# Reading a nanobody interface with a DUF2283 protein

The target is a bacterial protein containing a DUF2283 domain. Its site combines a helical face with neighbouring strands and loops, mixing hydrophobic and charged side chains.

Target sequence: MRISYDSGVDALYIRLLDGEYQCRTLRLTDEISLNIGPGEELVGIEVLDAKAVFGKTVIAERGGRGAAAVELAHQIVADARRNNL

Starting nanobody: QVQLVESGGGLVQAGGSLRLSCAASGSIDNFYARGWYRQAPGKQRELVAAILSSGALIYADSVKGRFTLSRDNAKNTVYLQMNSLKPEDTAVYYCNVLKTKLYWGQGTQVTVSS

Structure prediction before any mutation:
């Protein structure tokens, strides 16, 4: 698992699978898009407005707009760590 | 290893209602999200509604207030109640499950006539 941040556009990228994939983007929320590989693999997750989504990662400070995005990102990262991704 | 079967699509007049069902079989433990996307001819597949494993709900702006996503865990099924249907809701509706892979149903056609 690799995490990168592009400060120019305030976007976070969580890469779950190494290698070169021809990915398509599937939007799930205003802030979260999924990168799906040719075998339907979840290759990565793009998080837009990353400072707003993660800037105050204390549990009580996520508004409704970002709550689902943070929850989903945490679930995927936790699952990736359990499976050594 | 996850199989999804949609039902409930069809032809309906504008202002009418339909309920879509998506029954899942196979290993669905530890899913991240379940829901519905739709695709009209010549357009990209777009999110309609999703429910996270926590129960949190996500709706596309175009369907908020008209569509309701719910689930029945005993039947391993999600439902999309579509009210106040408009011609622009015409599309093939696909249910999905997001795990380490993205699984899709075969799609069910919804056609809304004026």
């Amino acid at each position: 698992m690799r995490i990168s941040y592009d400060s120019g556009v305030d976007a976070l990228y969580i890469r779950l699978l190494d290698g070169e994939y021809q990915c398509r983007t599937l939007r799930l929320t205003d802030e979260i898009s999924l990168n799906i590989g040719p075998g339907e693999e979840l290759v990565g997750i793009e998080v837009l407005d990353a400072k707003a989504v993660f800037g105050k990662t204390v549990i009580a400070e996520r508004g409704g707009r970002g709550a689902a995005a943070v929850e989903l990102a945490h679930q995927i990262v936790a699952d990736a760590r359990r499976n050594n991704l | 290893q996850v199989q999804l079967v949609e039902s409930g699509g069809g032809l309906v007049q504008a202002g009418g209602s339909l309920r879509l069902s998506c029954a899942a079989s196979g290993s669905i433990d530890n899913f991240y999200a379940r829901g519905w996307y739709r695709q009209a001819p010549g357009k990209q597949r777009e999110l309609v509604a999703a429910i996270l494993s926590s129960g949190a709900l996500i709706y596309a702006d175009s369907v908020k207030g008209r569509f309701t996503l719910s689930r029945d865990n005993a039947k391993n099924t999600v439902y999309l109640q579509m009210n106040s249907l408009k011609p622009e809701d015409t599309a093939v509706y696909y249910c999905n499950v997001l795990k380490t892979k993205l699984y899709w149903g075969q799609g069910t056609q919804v056609t809304v006539s004026s």

Every structure and binding change here comes from computation, not from experiment. Numbering runs sequentially along each chain, without an antibody scheme. Each round mutates the template, the best nanobody so far, and is compared with it.

## Round 1: Ala56Asn

Ala56 in CDR2 only grazes target Glu71. What does a polar amide do here?

Prediction: The mutation is harmless, but the template stays. Asn56 hydrogen-bonds to Glu71, perhaps gaining little more than it pays to shed water.

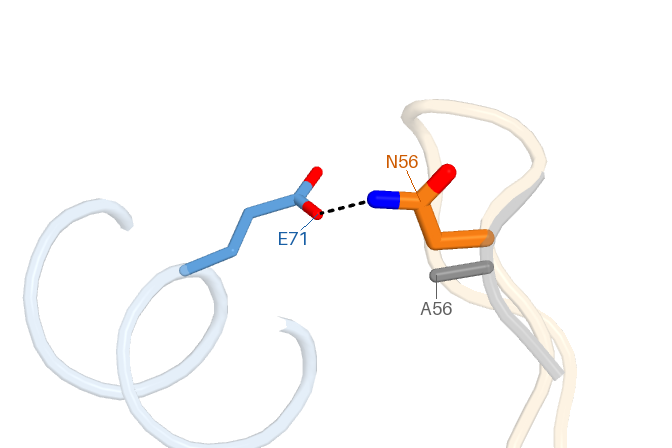
Ala56Asn beside target Glu71, with the old side chain gray, the new one orange and the target blue. These views use one predicted model apiece and draw its polar contacts as dashes; the text counts only contacts that most of the models share.

## Round 2: Lys101Ile

Lys101 in CDR3 lies against target Glu40 and Glu41. Does its positive charge matter?

Prediction: Modelled affinity holds steady, and Lys101 stays. Isoleucine touches the same glutamates, suggesting that the charge contributes little.

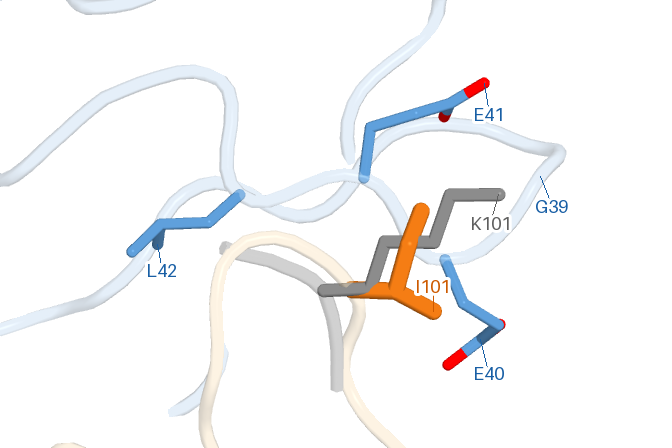
Lys101Ile with target Gly39, Glu40, Glu41 and Leu42.

## Round 3: Thr100Phe + Leu102Trp

In CDR3, Thr100 makes a backbone hydrogen bond with target Leu42. Leu102 makes one with target Glu40 and rests on target Ile36. What follows from introducing aromatic rings?

Prediction: The modelled interaction gets much weaker, and the pair is dropped. No reliable pose emerges. Bulk may disrupt the backbone pairing, though neither mutation can be singled out.

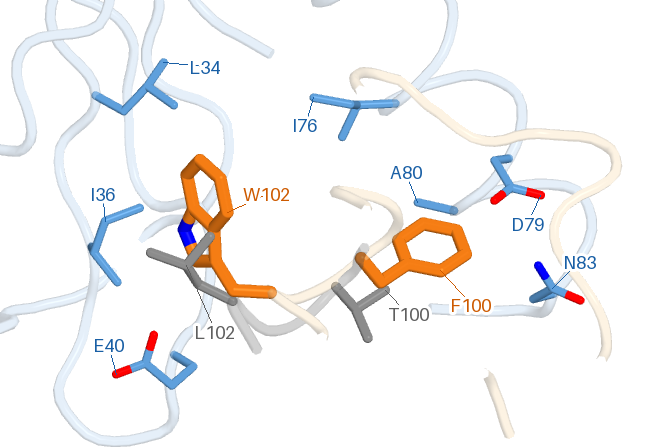
Thr100Phe + Leu102Trp with target residues including Leu34, Ile36, Glu40 and Asp79.

## Round 4: Ser53Phe

Ser53 in CDR2 hydrogen-bonds to target Gln75. How does a ring compare with a hydroxyl?

Prediction: The swap is harmless, and the template is unchanged. Phe53 merely brushes Gln75, so the hydrogen bond appears dispensable.

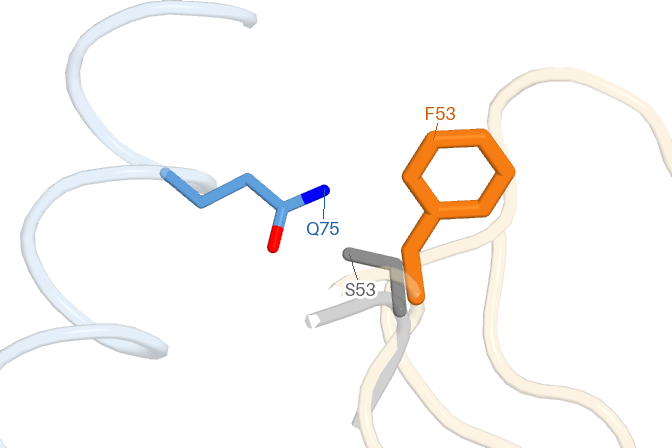
Ser53Phe beside target Gln75.

## Round 5: Tyr32Asn + Ser54His

Tyr32 in CDR1 contacts target Leu42, Leu72, Gln75, Ile76 and Asp79, hydrogen-bonding to the last. Ser54 in CDR2 hydrogen-bonds to target Glu71. How do other polar side chains fare?

Prediction: Computed affinity decreases sharply, leaving no trustworthy pose, and both are discarded. Losing tyrosine's broad contact is a plausible cause, but His54 may also contribute.

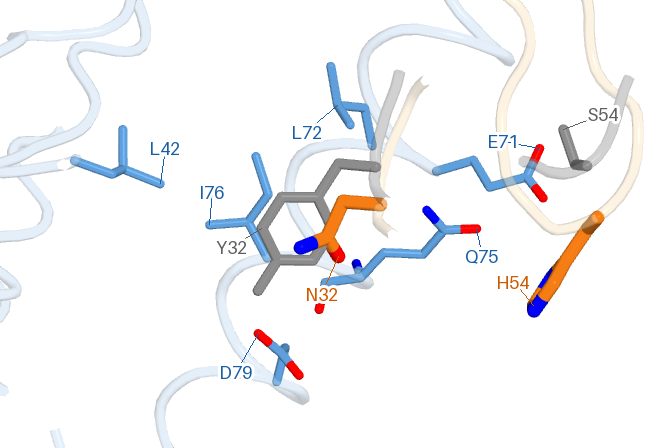
Tyr32Asn + Ser54His with target Leu42, Glu71, Leu72, Gln75, Ile76 and Asp79.

## Round 6: Leu102Ile

Leu102 touches target Ile36 and pairs its backbone with target Glu40. Does moving a side-chain branch make a difference?

Prediction: The modelled interaction gets stronger, and Ile102 enters the template. It retains both contacts and also nestles against Glu40. Branching near the backbone favors extended conformations, which may support the pairing.

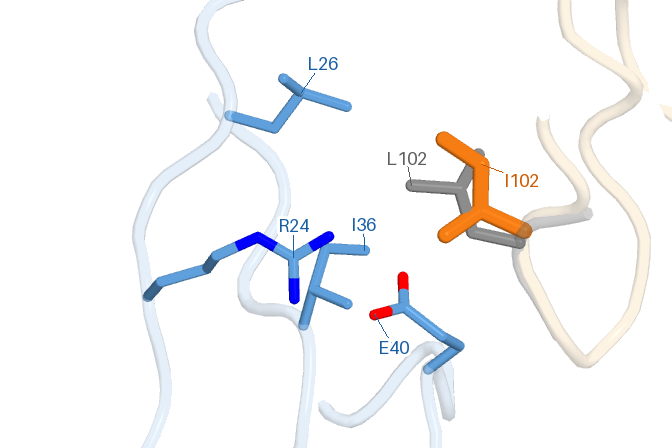
Leu102Ile with target Arg24, Leu26, Ile36 and Glu40.

## Round 7: Leu98Val

Leu98 in CDR3 sits against target Leu34. What happens with a shorter hydrophobic residue?

Prediction: The mutation is harmful, so Leu98 remains. Valine still reaches Leu34, but binder Leu52 loses contact with target Glu71, and binder Ile102 its packing against target Glu40. The altered shape may shift how the nanobody sits.

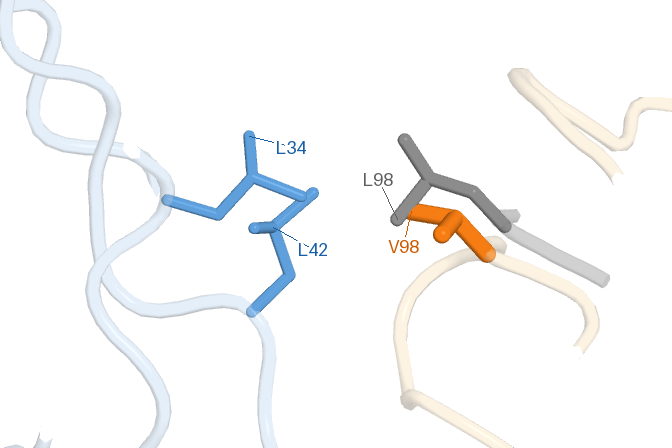
Leu98Val with target Leu34 and Leu42.

## Round 8: Tyr59Arg

Tyr59 in CDR2 has no lasting contact with the target. Would arginine change anything?

Prediction: Modelled affinity increases, and Arg59 is carried forward. It only skims target Arg65. Binder Leu98 gains contact with target Leu72, while binder Tyr37 loses its hydrogen bond to the target Arg27 backbone and binder Ile58 leaves target Leu28. These shifts do not clearly explain the gain.

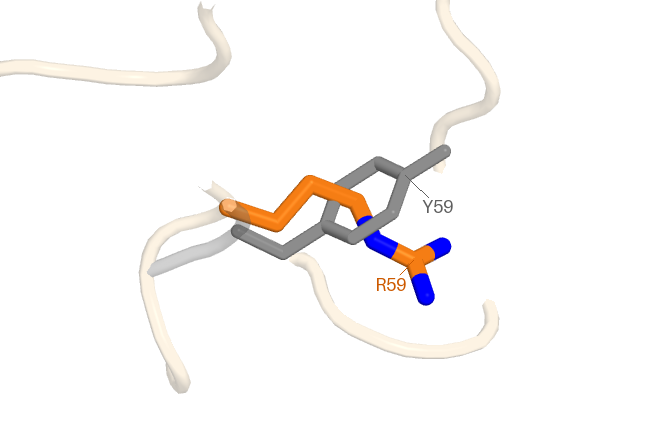
Tyr59Arg, with no target residue near enough to draw.

## Round 9: Ala56Ser + Ile58Leu

In CDR2, Ala56 lightly touches target Ala68 and Glu71, while Ile58 rests on target Ala68 and Ala69. What do a hydroxyl and a relocated branch do together?

Prediction: The pair is helpful, and both join the template. Ser56 hydrogen-bonds to Glu71, and Leu58 extends its contacts to target Arg65, although binder Asp61 loses its salt bridge with that arginine. Closer fit along the helix may be responsible, but neither mutation is tested alone.

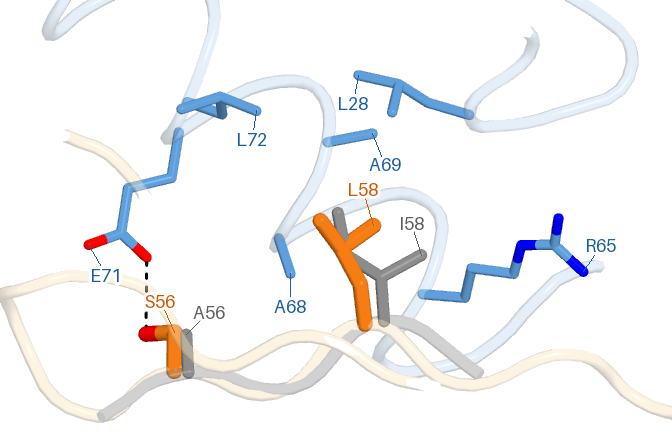
Ala56Ser + Ile58Leu with target Leu28, Arg65, Ala68, Ala69, Glu71 and Leu72.

## Round 10: Leu57Ser + Leu98Ile

Leu57 in CDR2 grazes target Gly64 and Ala68, and Leu98 now spans target Leu34 and Leu72. How does the interface respond?

Prediction: The modelled interaction gets weaker, and neither is kept. Ser57 brushes only Ala68, Ile98 loses Leu72, and binder Lys101 loses target Glu41. Alongside the valine result, this suggests that position 98 prefers leucine's shape, though Ser57 may share the blame.

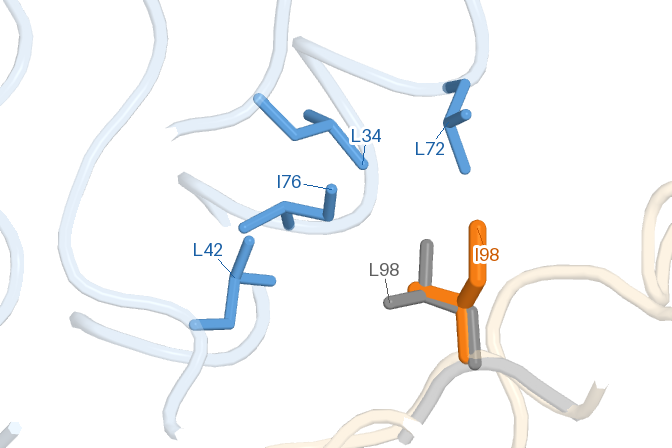
Leu98Ile with target Leu34, Leu42, Leu72 and Ile76.

## Round 11: Ile102Lys

Ile102 lies on target Ile36 and bonds to the backbone of target Glu40. What does a positive charge do near that acid?

Prediction: It is very harmful, and Ile102 stays. The complex has no dependable pose, probably because a charged group suits the hydrophobic surface around Ile36 poorly.

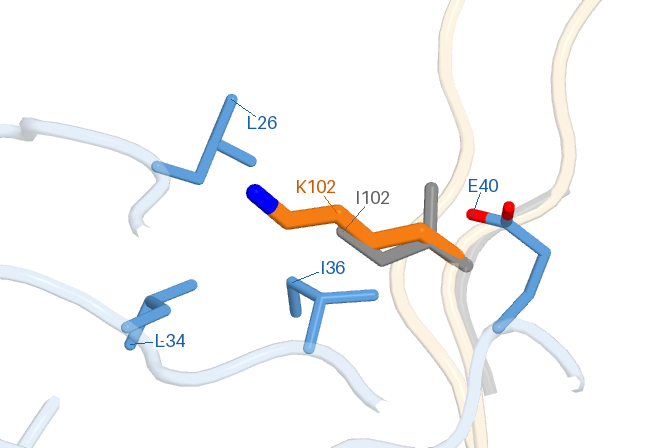
Ile102Lys laid onto the template's pose, with target Leu26, Leu34, Ile36 and Glu40.

## Round 12: Thr100Lys

Thr100 hydrogen-bonds to target Leu42, backbone to backbone. How does lysine fare at this position?

Prediction: Computed affinity is essentially unchanged, and Thr100 is retained. Lys100 preserves the bond, consistent with a contact that needs no particular side chain.

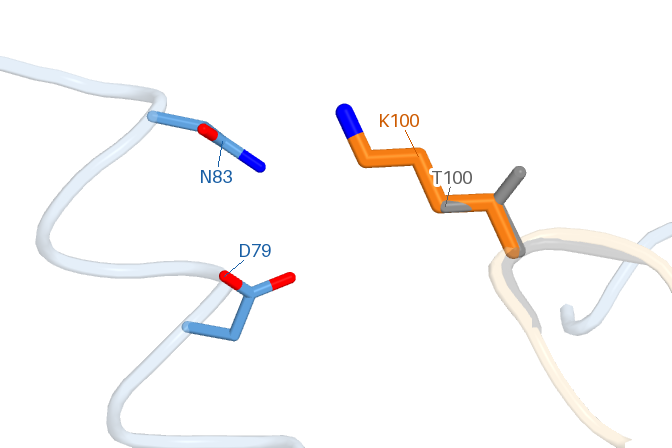
Thr100Lys with target Asp79 and Asn83.

## Round 13: Ile102His

Ile102 still meets target Ile36 and Glu40. What about a ring that is usually uncharged?

Prediction: The modelled interaction gets far weaker, with no credible pose, so histidine is rejected. Taken with lysine, this suggests that the spot needs a compact, nonpolar side chain.

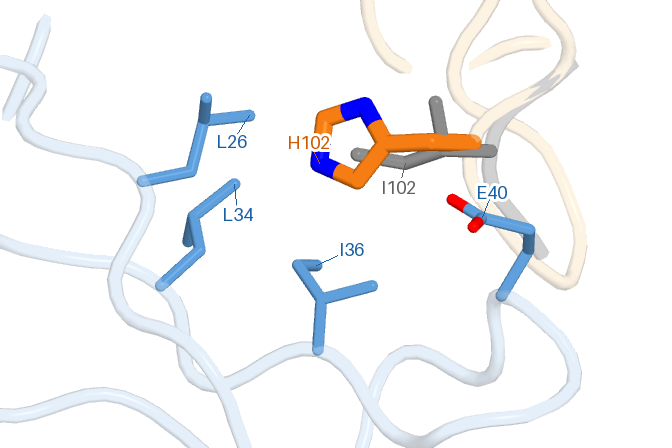
Ile102His laid onto the template's pose, with target Leu26, Leu34, Ile36 and Glu40.

## Round 14: Leu58Val

Leu58 covers target Arg65, Ala68 and Ala69. Does one carbon fewer matter?

Prediction: Modelled affinity decreases steeply, and Leu58 stays. Val58 touches target Thr29 instead. Binder Leu52 trades target Glu71 and Leu72 for Ala68, binder Leu98 trades target Leu72 for Leu42, and binder Tyr37 regains its bond to target Arg27. Valine seems too short to hold the helix as leucine and isoleucine do.

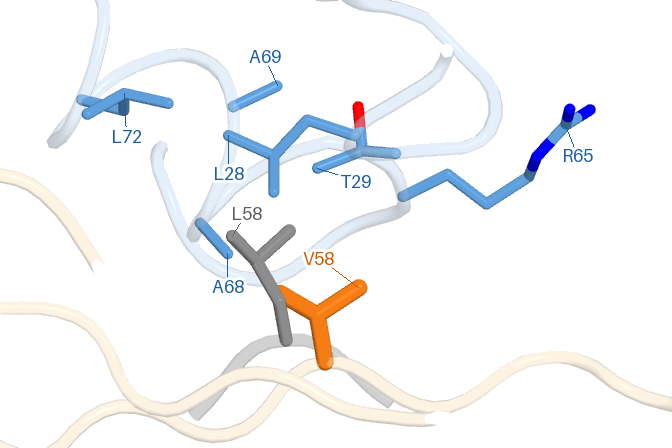
Leu58Val with target Leu28, Thr29, Arg65, Ala68, Ala69 and Leu72.

## Round 15: Arg59Tyr

Arg59 makes only glancing contact with target Arg65. What does restoring tyrosine do now?

Prediction: The reversal is harmless, though the template keeps arginine. Tyr59 also skims Arg65, and binder Asp61 recovers its salt bridge there. Arginine's earlier advantage may depend on its neighbours.

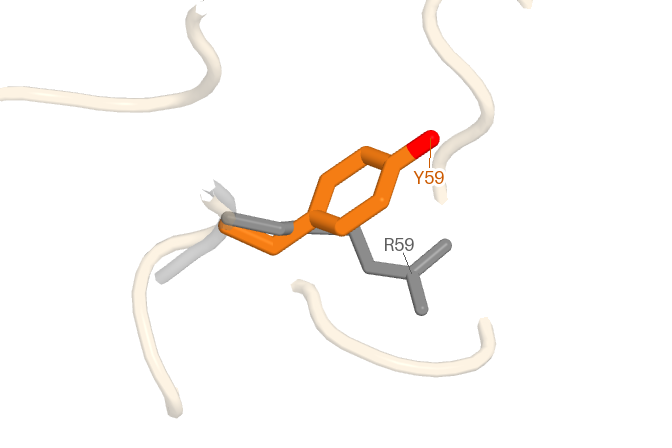
Arg59Tyr, with no target residue within drawing range.

## Round 16: Leu57Pro + Ile102Leu

Leu57 brushes target Gly64 and Ala68, while Ile102 engages target Ile36 and Glu40. How do proline and the original leucine combine?

Prediction: The combination is harmful and is set aside. Both positions keep their contacts, but binder Tyr32 loses target Leu42. The result agrees with the earlier preference for Ile102, although proline's rigid backbone could also contribute.

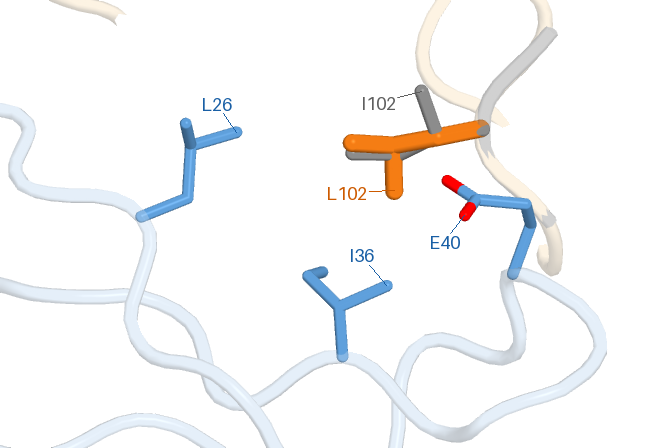
Ile102Leu with target Leu26, Ile36 and Glu40.

## Round 17: Leu52Val

Leu52 in CDR2 leans on target Glu71 and Leu72. What does shortening do here?

Prediction: The modelled interaction is about as strong as before, and Leu52 remains. Val52 touches target Ala68 and Leu72. Binder Ala33 gains contact with Leu72 and binder Ser56 with Ala68, which may compensate for the smaller side chain.

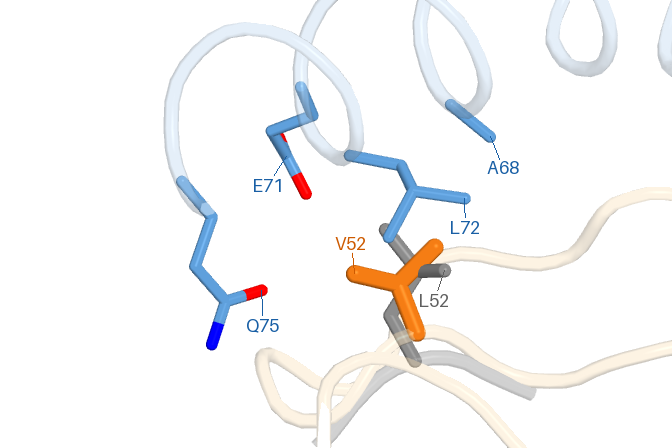
Leu52Val with target Ala68, Glu71, Leu72 and Gln75.

## The resulting nanobody

The best design is the template from round 9, carrying Ala56Ser + Ile58Leu + Tyr59Arg + Leu102Ile. Its predicted affinity is much higher than at the start, and its interface is modelled with confidence.

Final sequence: QVQLVESGGGLVQAGGSLRLSCAASGSIDNFYARGWYRQAPGKQRELVAAILSSGSLLRADSVKGRFTLSRDNAKNTVYLQMNSLKPEDTAVYYCNVLKTKIYWGQGTQVTVSS

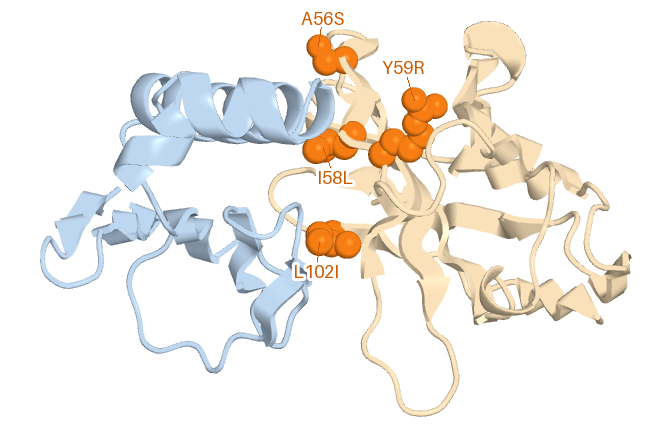
The whole final complex, with the target pale blue, the binder pale orange and the changed side chains as orange spheres.

## What this target wants

The predictions favor closely fitted aliphatic side chains on the binder: isoleucine at 102 against target Ile36, leucine at 98 between target Leu34 and Leu72, and leucine at 58 along target Arg65, Ala68 and Ala69.

Around these, the favored design keeps the CDR3 backbone paired with target Glu40 and Leu42, Tyr32 spread across the helix, and the hydroxyls of Ser54 and Ser56 bonded to target Glu71. Framework residues Tyr37, Leu47 and Trp104 cover target Leu26 and Leu28, but their alternatives are untested.

Binder positions 52, 53, 59, 100 and 101 tolerate the single replacements tried. The predictions argue against lysine or histidine at 102, valine at 58 or 98, aromatic rings at 100 and 102 together, and Tyr32Asn combined with Ser54His.